# Shaping a nanobody against the phosphocarrier protein HPr

HPr is a small protein that passes phosphoryl groups along the bacterial sugar phosphotransferase system. The site modelled here spanned part of its β-sheet and the adjoining loops, where acidic side chains lay among small nonpolar ones.

Target sequence: MGVGSVERAITVAATAGLHARPAAEFVRLASAHPGAVEVRAEGRPPVDGASILGLMTLDVDRGETIVVAVDGPEAEALLDRLEAILDPG

Starting nanobody: QVQLVESGGGLVQAGDSLRLSCAASGLISSIQAMGWFRQAPGREREFVASIFSSGRTRYGTDSVKGRFAISRDNAKNTMYLQMNSLKPEDTAVYYCAASRRIVGFYRADYWGQGTQVTVSS

The predicted pose of the binder on its target:
């Protein structure tokens, strides 16, 4: 098994931030992933991206930059999908 | 400094169950993930299961998922691995591990000394 992990700093552009529907969709994708998903915000401990309670603890609003880290198979593809939730463009 | 001590290993027959324990002590407040790895002779160490501080669990392969269950007793600072329907290929030294990070658990910060599990056919 590869130990490859990827991470990306993402400025949250979704209107609702990482709350409500964006948070639920993020958790759904992260929960289905065979690897780990970790979300970090400046000055706070990392949280499990597959935990709705964890994401609520971060309380990430529109305009904030977070780091999303993913490991396991197809981690880069998952990270692209997670970024699309945070920055729907 | 975190210390991890495994117990519960032994010699069993295929189809049997075993429960491994891992007692943690020291600066355990910084731990975000704990779990189990195993290593058979001549093979690389293999991820078995982990449990995050959130309570979420993860398993290494489909053959382990459904047969093994990881859990944690926070009052005793002890993590468990319930292993059911054991097979000869589960024979290995099982290591308890702990990490300050959720991602990259394969490079855990702290390791126990290991406990031997042997499954005869």
């Amino acid at each position: 098994m590869g130990v490859g992990s990827v991470e990306r700093a993402i400025t949250v552009a979704a209107t609702a931030g990482l709350h409500a529907r964006p948070a639920a969709e993020f958790v759904r994708l992260a929960s289905a992933h065979p690897g780990a998903v970790e979300v970090r915000a400046e000055g706070r401990p990392p949280v499990d991206g597959a935990s709705i309670l964890g994401l609520m603890t971060l309380d990430v609003d529109r305009g904030e930059t977070i780091v999303v880290a993913v490991d396991g198979p197809e981690a880069e593809a998952l990270l692209d999908r997670l970024e699309a939730i945070l920055d729907p463009g | 400094q975190v210390q991890l001590v495994e117990s519960g290993g032994g010699l069993v027959q295929a189809g049997d169950s075993l429960r491994l324990s891992c007692a943690a002590s020291g600066l355990i407040s910084s731990i975000q993930a704990m779990g189990w790895f195993r290593q058979a002779p001549g093979r690389e160490r293999e991820f078995v299961a982990s449990i995050f501080s959130s309570g979420r669990t993860r398993y290494g392969t489909d053959s382990v998922k459904g047969r093994f269950a990881i859990s944690r007793d926070n009052a005793k600072n002890t993590m468990y691995l319930q292993m059911n329907s054991l097979k000869p290929e589960d024979t290995a030294v099982y290591y308890c591990a702990a990490s300050r990070r959720i991602v990259g658990f394969y490079r855990a910060d702290y390791w126990g000394q290991g406990t031997q599990v042997t499954v005869s056919s």

All structures were predicted, and every effect on binding was computed from them rather than measured. Numbering runs sequentially along each chain and follows no antibody convention. Each trial altered the incumbent, the best design up to that point.

## CDR3 and CDR2 at the acidic side chains

Trial 1 was G to I at position 104 in CDR3, where the glycine backbone hydrogen-bonded to target D71. The replacement left the predicted hold looser, and glycine stayed. No reliable pose emerged, but a branched, nonpolar side chain may have been awkward so near a carboxylate.

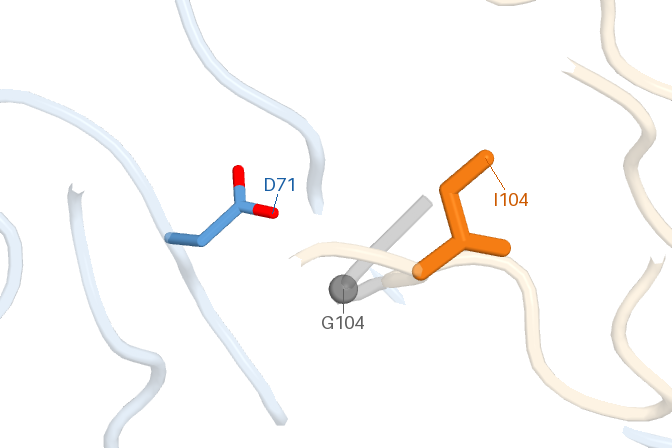
G to I at position 104 beside target D71, with the old residue in gray, the new in orange and target residues in blue. Each close-up shows one of several predicted models, with close polar atoms joined by dashes; the discussion ignores those that don't recur across predictions.

Trial 2 made R to W at position 58 in CDR2, whose arginine hydrogen-bonded to the backbone of target P34 and G35. Engagement was predicted to be impaired, so arginine remained. The variant could not be placed with confidence; perhaps a rigid indole followed this loop less easily than a flexible arginine.

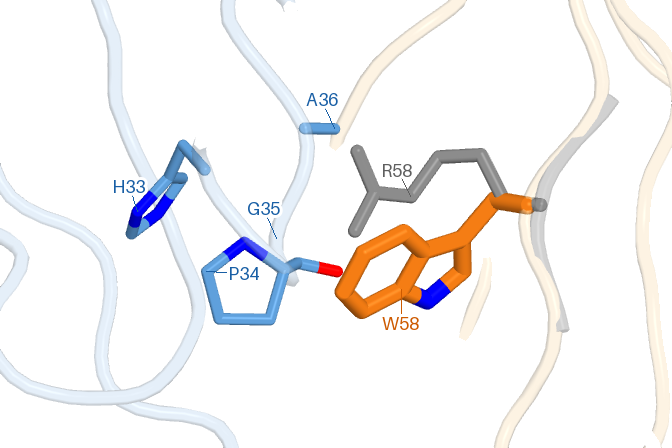
R to W at position 58, laid onto the earlier design's pose, with target H33, P34, G35 and A36.

Trial 3 was R to K at position 56 in CDR2, where arginine formed a salt bridge with target D48 and rested against A50. This made computed binding weaker and was dropped. The pose was uncertain, but positive charge alone seemed insufficient here.

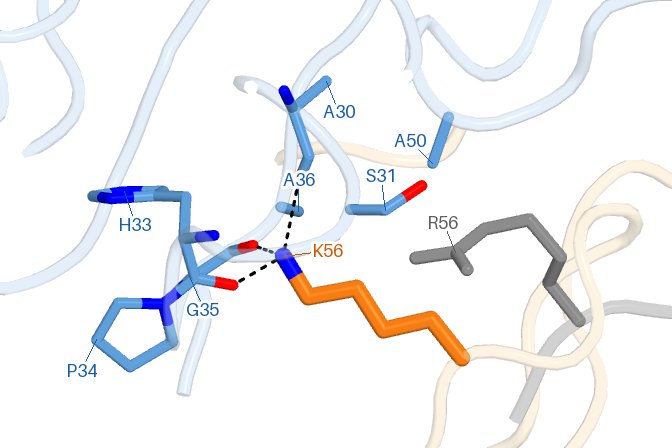
R to K at position 56, with target A30, S31, H33 to A36 and A50.

Trial 4 made R to K at position 101 in CDR3. The arginine lay against target E38 and paired with its charge, close to the like-charged target R40. Lysine loosened the modelled hold and was not kept. With no dependable pose, one could only suspect that the broad guanidinium group suited E38 better.

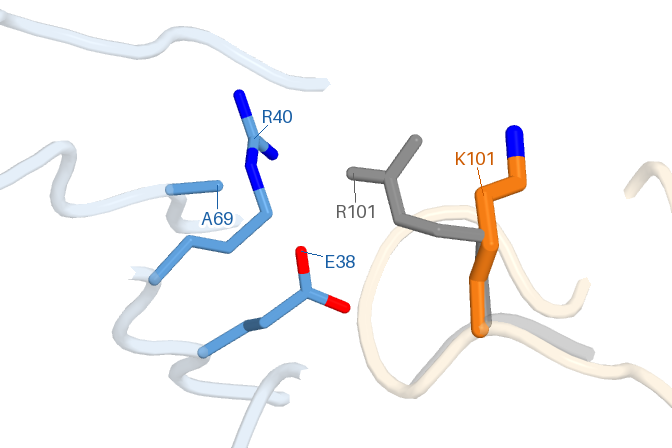
R to K at position 101, with target E38, R40 and A69.

Trial 5 combined R to Y at position 58 with I to P at position 102. Binder R58 bonded to the target's P34–G35 backbone, while I102 touched target E38, V47 and D48 and made a backbone hydrogen bond to E38. Predicted engagement suffered, and both were discarded. The pose was unresolved. Proline lacks a backbone amide hydrogen, which could have mattered, but neither replacement could be blamed alone.

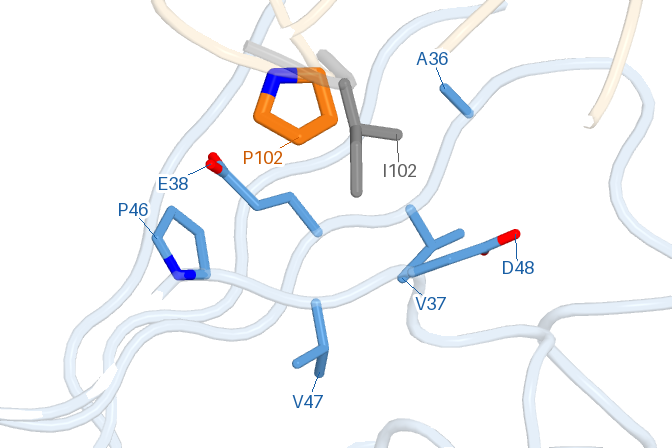
I to P at position 102, with target A36 to E38 and P46 to D48.

Trial 6 was S to T at position 54 in CDR2, where serine hydrogen-bonded to target D48. It made predicted binding weaker, and serine stayed. No trustworthy pose resulted; since threonine retains a hydroxyl, its extra methyl group may have crowded the contact.

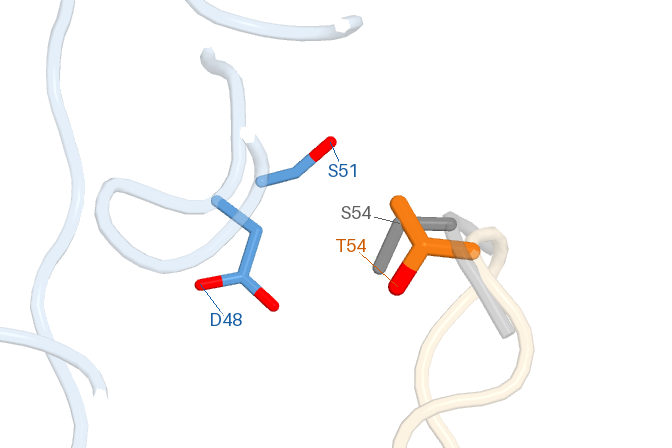
S to T at position 54, with target D48 and S51.

Trial 7 made R to N at position 56, replacing the arginine that paired with target D48 and leaned on A50. The modelled hold became tighter, and this variant became the incumbent. N56 hydrogen-bonded to D48 and the A50 backbone, suggesting that a short amide fitted this loop better than a long cation. Elsewhere, binder R58 traded its bond to the target's P34 backbone for one to A30, and binder R101 lost its packing against target E38.

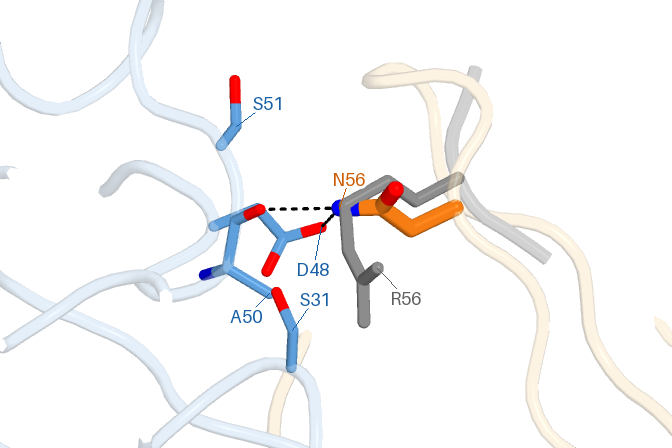
R to N at position 56, with target S31, D48, A50 and S51.

## CDR3 and the target's N-terminus

Trial 8 was Y to S at position 106. In the incumbent, this tyrosine lay against target V3 and hydrogen-bonded to the backbone of V3 and G4. Engagement was predicted to be enhanced, and serine was carried forward. S106 made no persistent contact, while binder V103 gained packing against target S5 and binder R58 lost its bond to target A30. The contacts did not clearly explain the gain, though removing the ring may have let CDR3 settle differently.

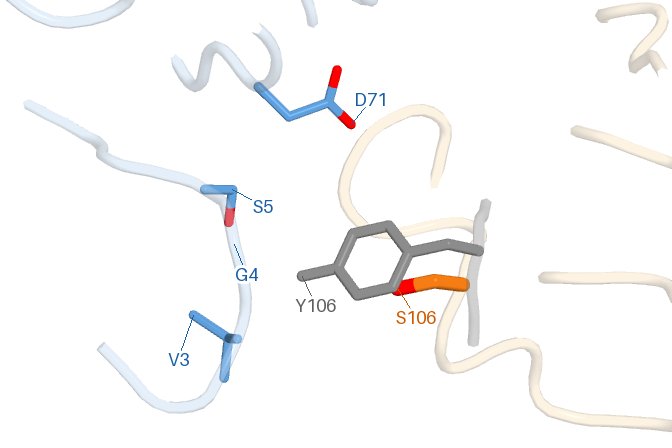
Y to S at position 106, with target V3, G4, S5 and D71.

Trial 9 made G to N at position 104, where glycine offered its backbone hydrogen bond to target D71. This made computed binding stronger and joined the incumbent. N104 kept that bond, nestled against target G4 and S5, and hydrogen-bonded to both the backbone and side chain of S5, although binder V103 lost touch with target V37. The amide probably found polar partners that isoleucine could not use.

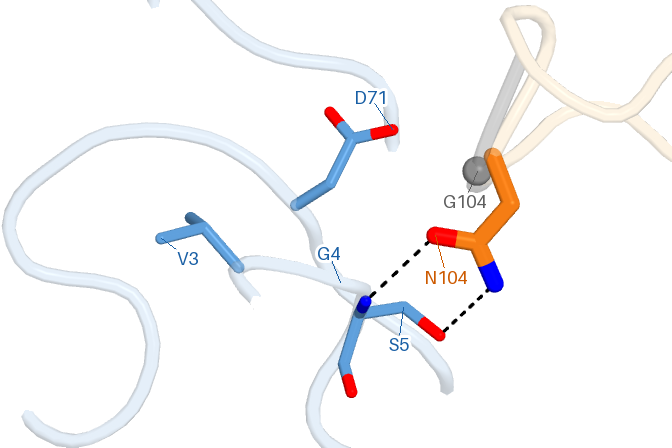
G to N at position 104, with target V3, G4, S5 and D71.

## The partners of target D48 and E38, and their surroundings

Trial 10 was N to F at position 56, whose amide bonded to target D48 and the A50 backbone. The predicted hold was far looser, and asparagine stayed. F56 only grazed D48, and its inability to make either hydrogen bond was the likely cause.

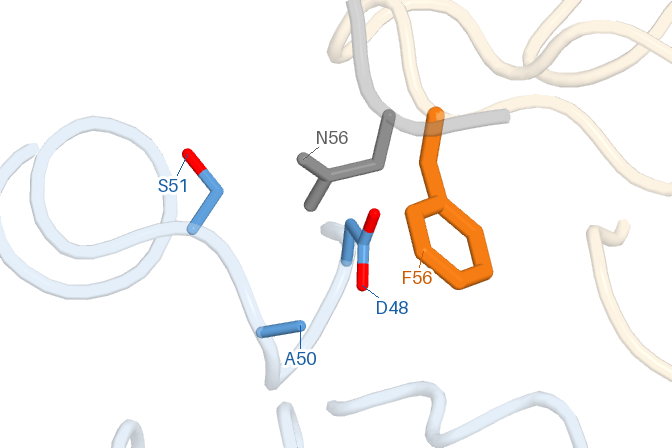
N to F at position 56, with target D48, A50 and S51.

Trial 11 repeated R to K at position 101, where arginine now formed salt bridges with target E7 and E38, packed against E38 and remained near R40. Modelled engagement was severely impaired, so arginine was retained. No reliable pose emerged, but lysine may have been less able to span both carboxylates.

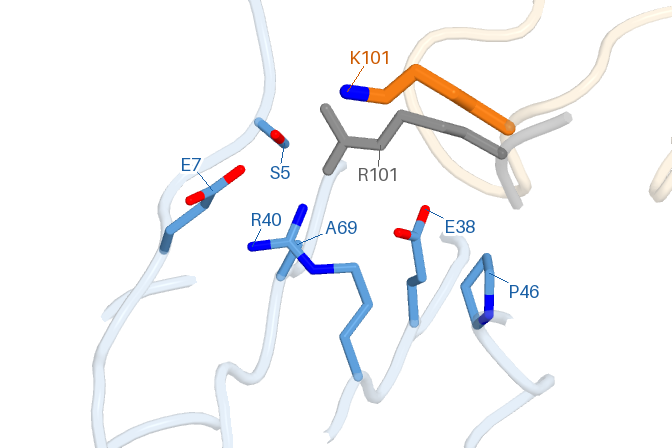
R to K at position 101, with target residues including E7, E38 and R40.

Trial 12 made S to E at position 106, where serine had no lasting partner. Computed binding was little different, and the incumbent stood. E106 merely brushed target M1, G2 and V3, so it probably faced mostly solvent.

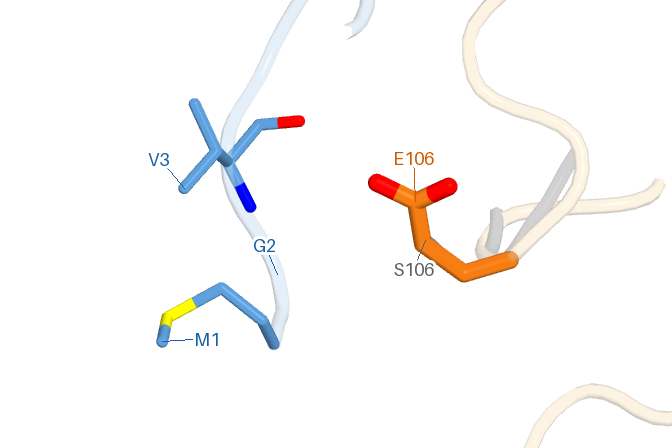
S to E at position 106, with target M1, G2 and V3.

Trial 13 paired N to R at position 56 with I to P at position 102. The asparagine bonded to target D48 and A50; the isoleucine touched target E38, V47 and D48, with its backbone bonded to E38. Together the replacements left the predicted hold far looser, and neither was kept. The pose was uncertain. Arginine had already fared worse than asparagine here, but proline was never tested alone, so its share remained unknown.

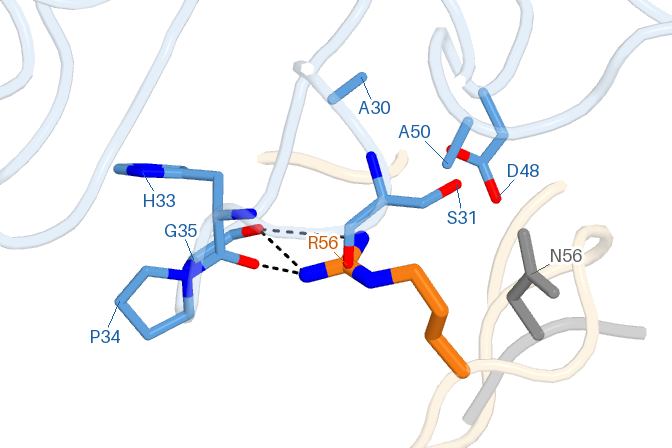
N to R at position 56, with target residues including P34, G35, D48 and A50.

Trial 14 was N to H at position 56, again replacing the amide bonded to target D48 and the A50 backbone. Engagement was expected to be impaired, and asparagine remained. H56 still hydrogen-bonded to D48 but only rested against A50, which suggested that the bond to the backbone mattered.

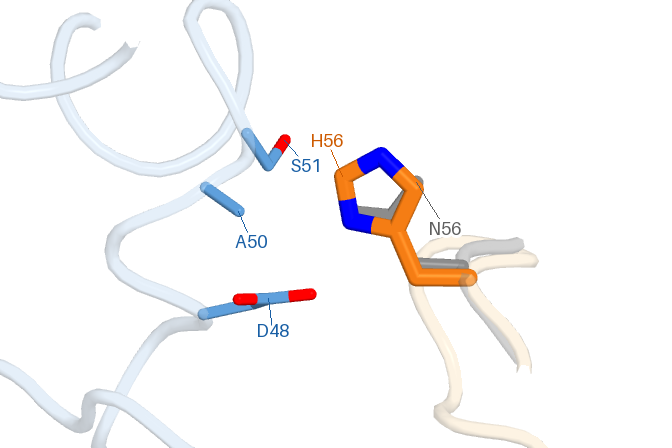
N to H at position 56, with target D48, A50 and S51.

Trial 15 made R to S at position 100 in CDR3, where arginine scarcely reached target P46. This made no real difference to predicted binding, and the incumbent was unchanged. Serine's contact with P46 was just as faint, as might be expected of a peripheral position.

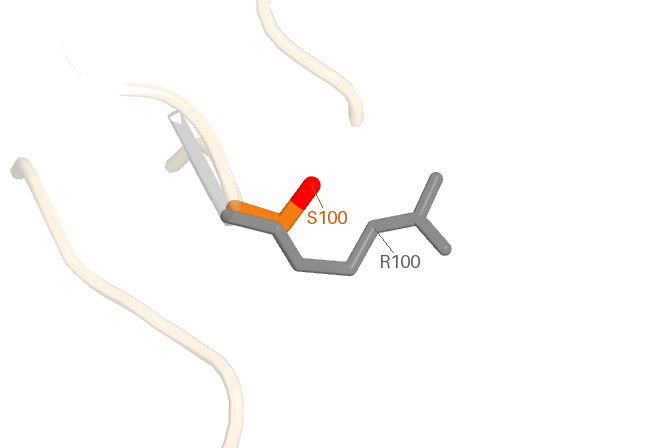
R to S at position 100, with no target residue near enough to be drawn.

Trial 16 combined F to L at position 52 in CDR2 with S to E at position 106. The phenylalanine lay against target A36, and the serine had no stable contact. The modelled hold became tighter, and both replacements were adopted. L52 packed against target D48 instead, while E106 found no regular partner. Because E106 alone had changed little, the smaller leucine probably supplied the gain by fitting beside D48, though a joint effect remained possible.

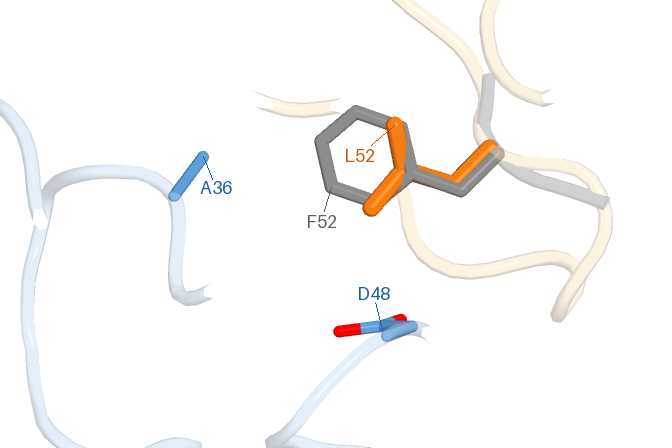
F to L at position 52, with target A36 and D48.

## The whole interface

The best design carried L52, N56, N104 and E106. It was predicted to bind far better than the starting nanobody, and its interface was modelled with confidence.

Final nanobody: QVQLVESGGGLVQAGDSLRLSCAASGLISSIQAMGWFRQAPGREREFVASILSSGNTRYGTDSVKGRFAISRDNAKNTMYLQMNSLKPEDTAVYYCAASRRIVNFERADYWGQGTQVTVSS

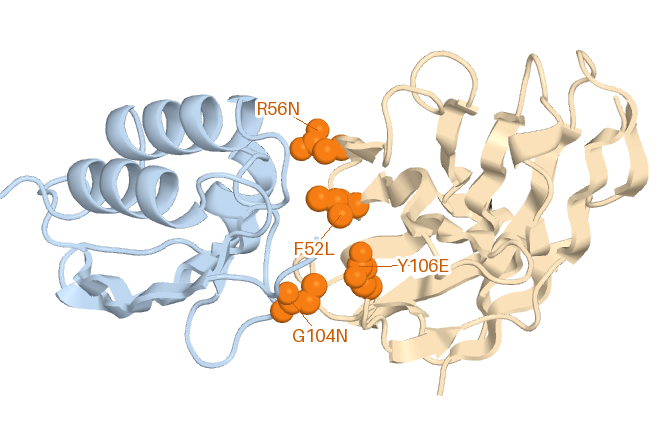
The final complex, with the target in pale blue, the binder in pale orange and the side chains that differ from the start as orange spheres.

In CDR2, the predictions favored compact side chains gathered around target D48: leucine at 52 for packing, serine at 54 for a hydrogen bond, and asparagine at 56 to reach both D48 and the A50 backbone. Arginine remained the preferred residue at 58, where it ended up against target G35.

In CDR3, they favored arginine at 101 to pair with target E38, and retained the nonpolar I102 and V103, the former with its backbone bond to E38 and the latter resting among target S5, A36, E38 and A69 to D71. Position 104 did best with a small amide that bonded to target S5 while its backbone held D71. Position 100 tolerated serine, and 106 accepted serine or glutamate.

The predictions argued against lysine at 56 or 101, rings at 56, threonine at 54, tryptophan at 58, isoleucine at 104 and tyrosine at 106. Proline at 102 was suspect, though seen only in combination. Despite the site's acidic residues, well-placed hydrogen bonds and a close fit appeared to count for more than positive charge alone.